Designing a minibinder against a WYL domain-containing protein

Our target was a WYL domain-containing protein from Carnobacterium divergens.

The target sequence, which may be a single domain of that protein: MQKQTKLGTDFEVEIKEQAKDLFYKENYPSMKLIETDKIIIKGSYQQHEEPFIANYLLRYGETILAIRPPALKKIVENRINELAKYYQNIQ

The starting minibinder: SVRERLERRLRESDLDDDSRSRMKNFIDYLFTTNFSRKEKIKIARKYKKIKQQKAAELAEEEKKDKKNAKELRKKREANEKMAALIQLLIDELQ

Every structure and every effect on binding described here was computed, and none was measured at the bench.

We began with D17L, in the binder's second helix, and the model said it weakened the interface. The aspartate had rested against the target's P29, and so did the leucine. Leucine might seem the more natural partner for a proline ring, but it found no new contact, and the binder's nearby S21 stopped packing against the target's S30. We kept the starting design as the template, the best design so far and the one on which the next swap was made.

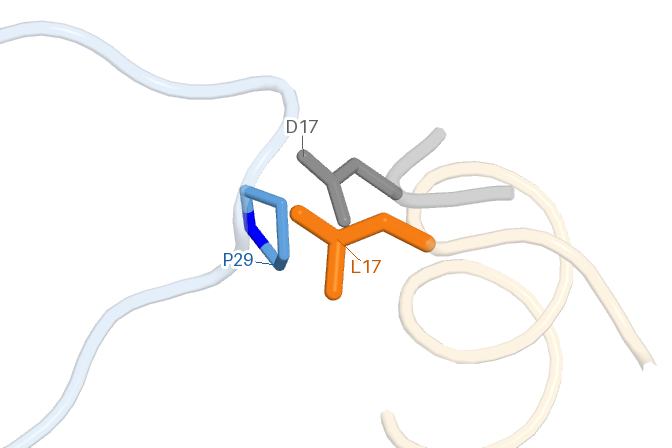
The D17L swap beside the target's P29, with the old side chain in gray, the new one in orange and target residues in blue. The close-ups each come from a single predicted structure, whose polar contacts are dashed; the description keeps to bonds found in a majority of the models.

With R22H in place, further along that helix, predicted binding was much weaker than for the template. The arginine had hydrogen-bonded to the target's S44, lain against Q46 and E49, and formed a salt bridge with E49. Histidine still hydrogen-bonded to Q46 and E49, but the salt bridge and the link to S44 were gone, and the binder's S21 lost part of its hold on the target's S30. Histidine is shorter and mostly uncharged, so I would infer that this site needed reach and positive charge. We kept the arginine.

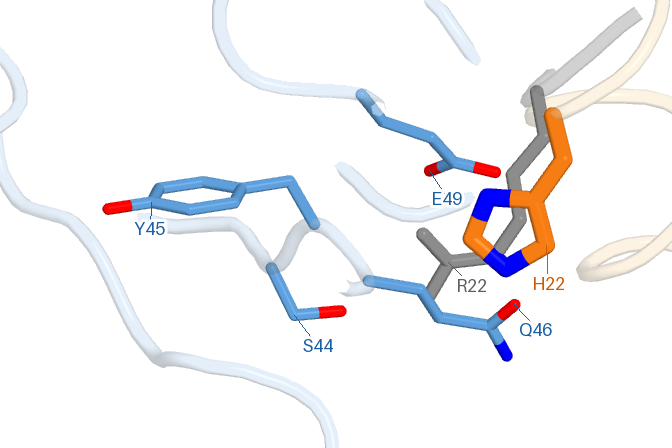
R22H, with the target's S44, Y45, Q46 and E49.

For the binder carrying K24N, also in the second helix, the modelled association was disfavored relative to the template. The lysine had stretched along the target's E26 and Y28 and hydrogen-bonded to the backbone of N27. Asparagine only grazed Y28, and a hydrogen bond from the binder's S21 to the target's S30 disappeared too. It was probably too short to span this loop, and the lysine stayed.

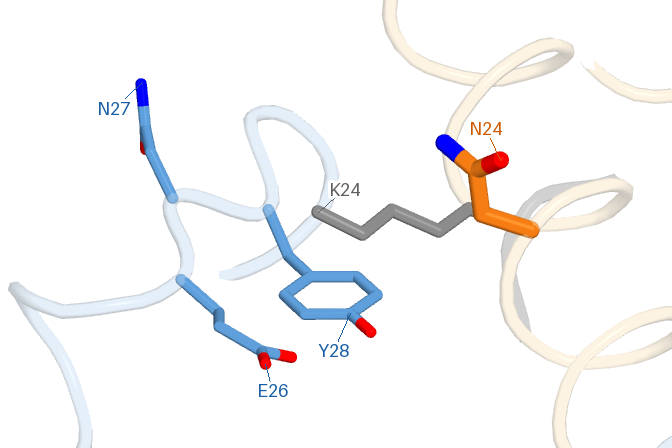
K24N, with the target's E26, N27 and Y28.

Round four paired R22H with N34F, and the prediction was that this binder would bind much worse. Position 34 lay in the loop after the second helix, where asparagine had just brushed the target's Y86. The model could not place the variant with confidence, so we had no new contacts to read. Since R22H had already done badly alone, we could say little about the phenylalanine, and we took neither swap forward.

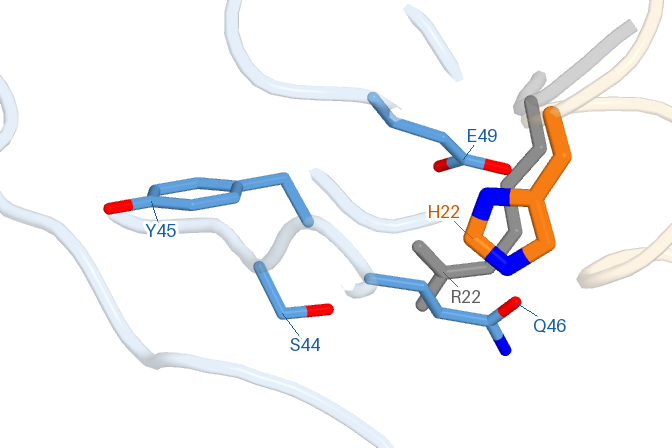
R22H from the pairing with N34F, with the target's S44, Y45, Q46 and E49.

Next came K46L, in the binder's third helix, which the model said greatly weakened the interface. The lysine had leaned on the target's H48, and with leucine there was no reliable picture of the complex. Perhaps a long, flexible chain with a polar tip suited that histidine better than a branched hydrocarbon, though such a modest contact hardly explained so large a drop. The template was unchanged.

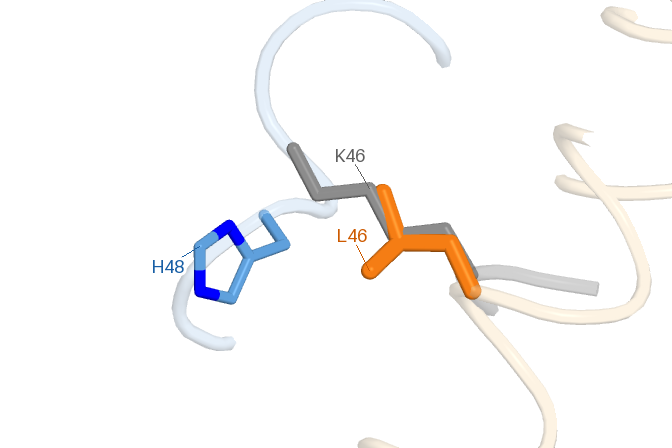
K46L, with the target's H48.

With Y29N, back in the second helix, computed binding was far weaker than for the template. The tyrosine had covered P51, F52 and N55 on a target helix, and without it the model again found no placement it could trust. An aromatic ring offers proline and phenylalanine a broad surface, which a small amide presumably could not replace. We held on to the tyrosine.

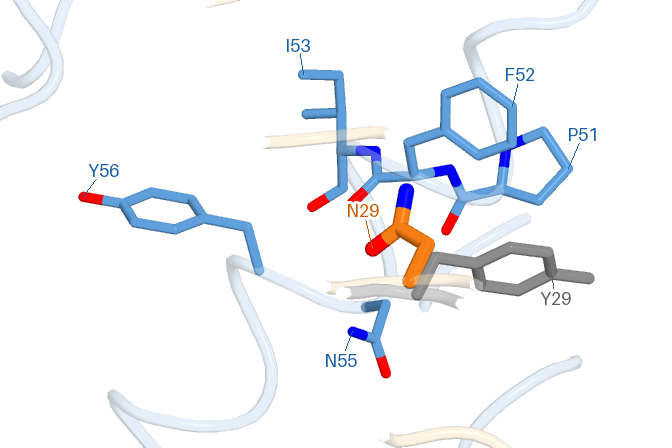
Y29N laid onto the earlier design's pose, with the target's P51, F52, I53, N55 and Y56.

For N25P, the predicted association was strongly disfavored. The asparagine had sat against the target's Y28, and proline touched both Y28 and F52. But the binder shifted on the target, so that its D17 left the target's P29 and its S21 stopped hydrogen-bonding to S30. Proline has no backbone amide hydrogen to donate, and within the second helix it likely distorted the structure that held those residues in place. We discarded it.

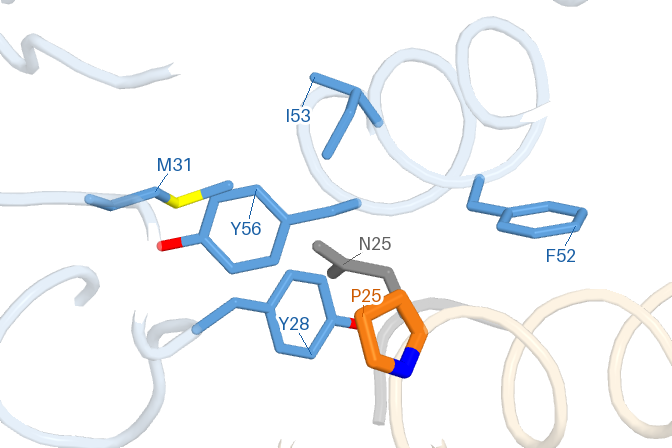
N25P, with the target's Y28, M31, F52, I53 and Y56.

Given N34D, the binder was expected to bind about as it had before. Where the asparagine in this loop had skimmed the target's Y86, the aspartate settled against it. The two side chains are nearly the same shape, and neither the closer touch nor the added charge seemed to matter much. The template stayed as it was.

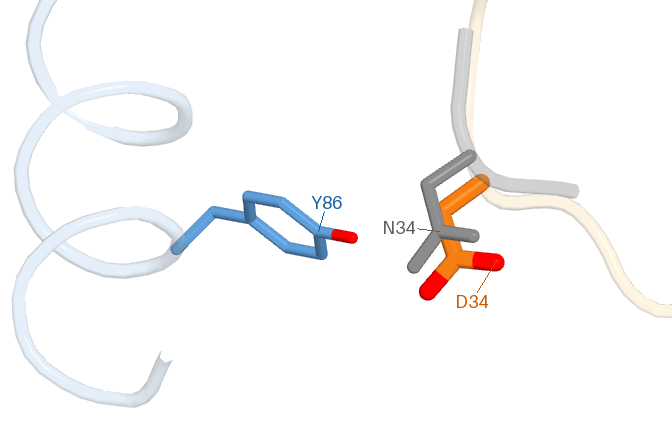
N34D, with the target's Y86.

Round nine was T33N, one position earlier in the loop, and the model said it strengthened the interface. Threonine had been at the very edge of contact with the target's N55 and R79, whereas asparagine hydrogen-bonded to both. Its amide reaches a little further and can both donate and accept hydrogen bonds, which plausibly suited this polar pair. This design became the template.

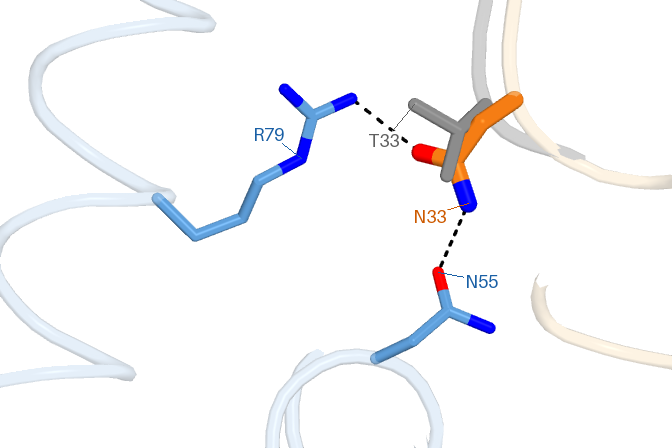
T33N, with the target's N55 and R79.

With F26L and K46V together, in the second and third helices, predicted binding was much weaker than for the new template. Leucine still met the target's F52, as the phenylalanine had, but valine did not maintain the lysine's contact with H48. Despite some new packing nearby, the binder's S21 lost its hydrogen bond to the backbone of the target's S30, and R22 lost its bond to S44. We could not divide the blame, although the result echoed K46L. Both swaps were dropped.

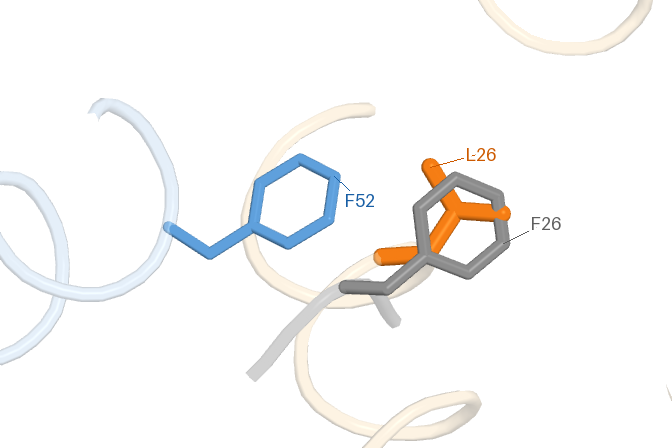
F26L from the pairing with K46V, with the target's F52.

For the binder carrying R22I and E57A, the modelled association was heavily disfavored. Isoleucine touched only the target's E49, without the arginine's salt bridge or its contacts with S44 and Q46. In the third helix, alanine gave up the glutamate's faint contact with the target's L7. Given what R22H had done, I suspect the missing arginine, but this round did not isolate it. We kept the template.

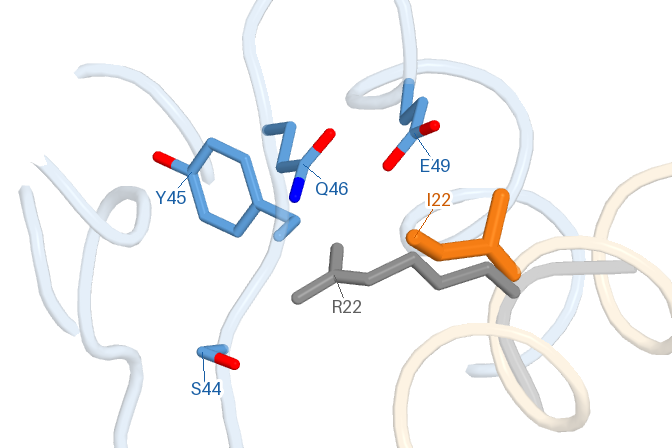
R22I from the pairing with E57A, with the target's S44, Y45, Q46 and E49.

Round twelve combined I50G and L85V, and the prediction was that this binder would bind much better. In the third helix, isoleucine had pressed on the target's H48, while glycine only brushed Q47 and H48. Position 85, in the fourth helix, had no lasting target contact before or after. Elsewhere, the binder's R22 gained a hydrogen bond to the backbone of the target's S44, and K75 gained one to the backbone of T5. Removing bulk may have let the binder settle differently, but the contacts at the swapped sites did not explain the gain, and neither swap could be credited alone. Both went into the template.

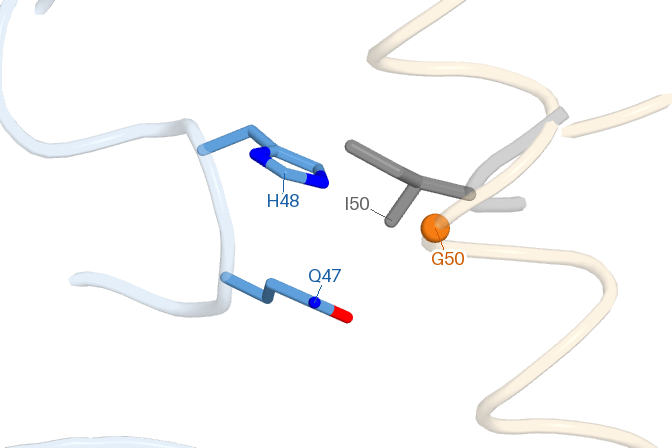
I50G from the pairing with L85V, with the target's Q47 and H48.

We then tried Y47F, in the third helix, and the model said it weakened the interface. Phenylalanine preserved the tyrosine's packing on the target's E49 and F52, but could not hydrogen-bond to E49. The two residues differ only by a hydroxyl, so that bond was the likely reason. The tyrosine stayed.

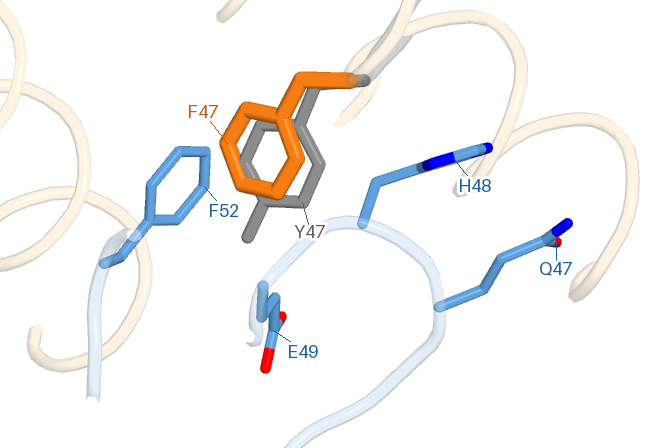
Y47F, with the target's Q47, H48, E49 and F52.

With N25L in place, computed binding was stronger than for the template. Asparagine had packed only on the target's Y28, while leucine also reached M31 and Y56, and the binder's neighboring K24 picked up a hydrogen bond to the backbone of the target's N27. Those tyrosines and the methionine made a largely hydrophobic patch. Proline had been nonpolar too, but leucine could presumably fill the space while keeping the helix regular. We carried N25L into the template.

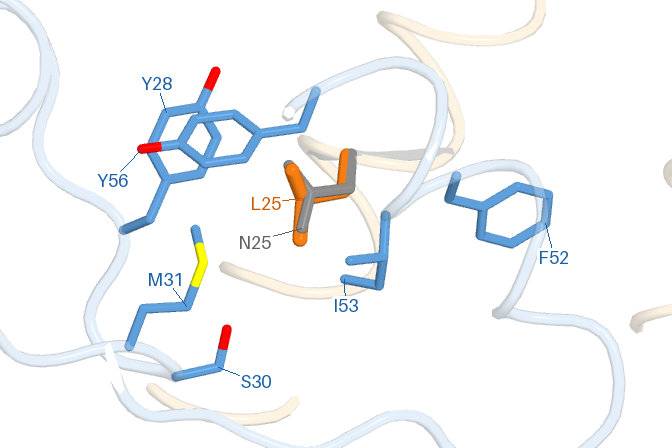
N25L, with the target's Y28, S30, M31, F52, I53 and Y56.

For N33Q, the predicted association was on par with the template. Glutamine made the same hydrogen bonds to the target's N55 and R79 and added some packing against R79. The amide appeared to be what mattered in this loop position, with either length acceptable. We stayed with asparagine.

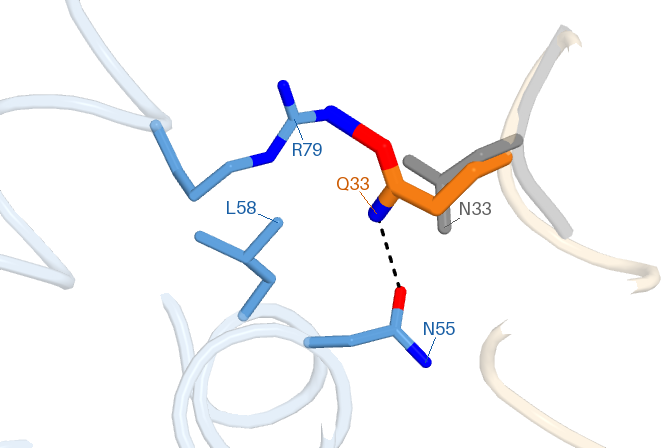
N33Q, with the target's N55, L58 and R79.

Given N68M, in the loop before the fourth helix, the binder was expected to bind worse. The asparagine had made no persistent contact with the target, and methionine only just reached its T5. The contacts offered no explanation for the decline, and we left the swap out.

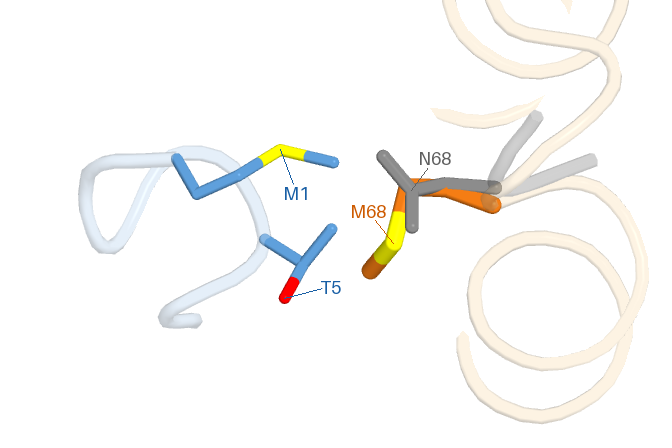
N68M, with the target's M1 and T5.

In round seventeen we tried Y47Q, and the model said it weakened the interface. The glutamine still touched the target's F52 and hydrogen-bonded to the backbone of H48, but it lost the tyrosine's contacts with E49. The binder's K54 gained a bond to the backbone of the target's K6, while its R22 came away from Q46 and its L72 and K75 loosened from T5. Like phenylalanine, glutamine failed to hydrogen-bond to E49, which suggested that a ring and a polar tip were needed together. We kept the tyrosine.

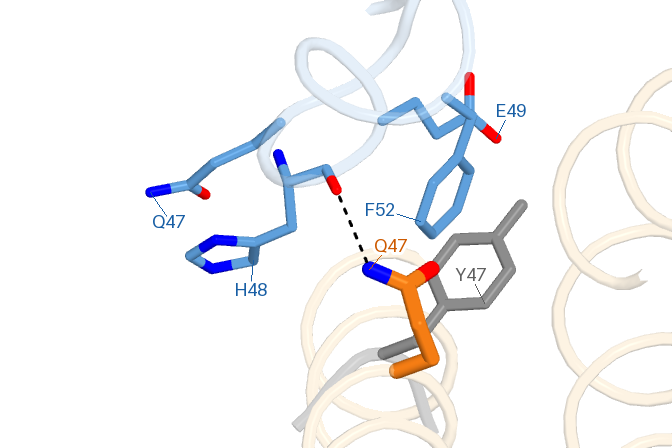
Y47Q, with the target's Q47, H48, E49 and F52.

The best design was therefore the one reached in round fourteen, carrying N25L, T33N, I50G and L85V. It was predicted to bind far better than the start, with a confidently modelled interface.

Its sequence: SVRERLERRLRESDLDDDSRSRMKLFIDYLFTNNFSRKEKIKIARKYKKGKQQKAAELAEEEKKDKKNAKELRKKREANEKMAAVIQLLIDELQ

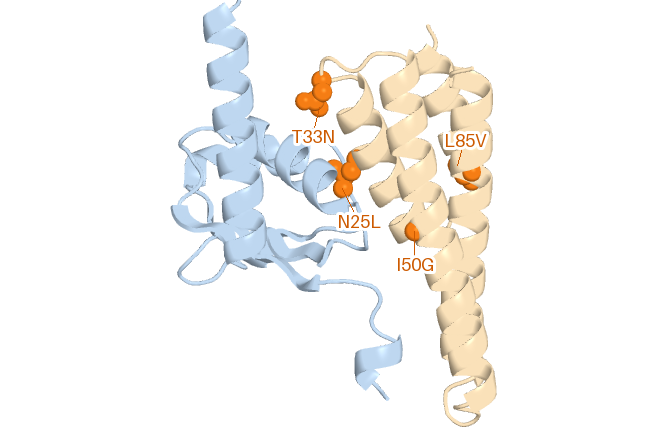
The whole final complex, with the target in pale blue, the binder in pale orange and the side chains that differ from the start as orange spheres.

So what did this target want? The predictions favored a second helix with arginine at 22 for the target's S44 and E49, a long lysine at 24 along E26 to Y28, leucine at 25 against Y28, M31 and Y56, and an aromatic ring at 29 over P51 and F52. In the following loop, they favored an amide at 33 for the target's N55 and R79. In the third helix, they favored lysine at 46 beside the target's H48, and tyrosine at 47 to pack on F52 and hydrogen-bond to E49. Glycine at 50 and valine at 85 were supported only as a pair.

They argued against proline at 25, against shortening the side chains at 22, 24 or 29, and against losing the hydroxyl at 47. Hydrophobic swaps at 17, 46 and 68 were also disfavored, and several poorer variants loosened the binder's S21 from the target's S30. The modelled interface did best with leucine on the hydrophobic patch and with polar side chains long enough to reach their partners around it.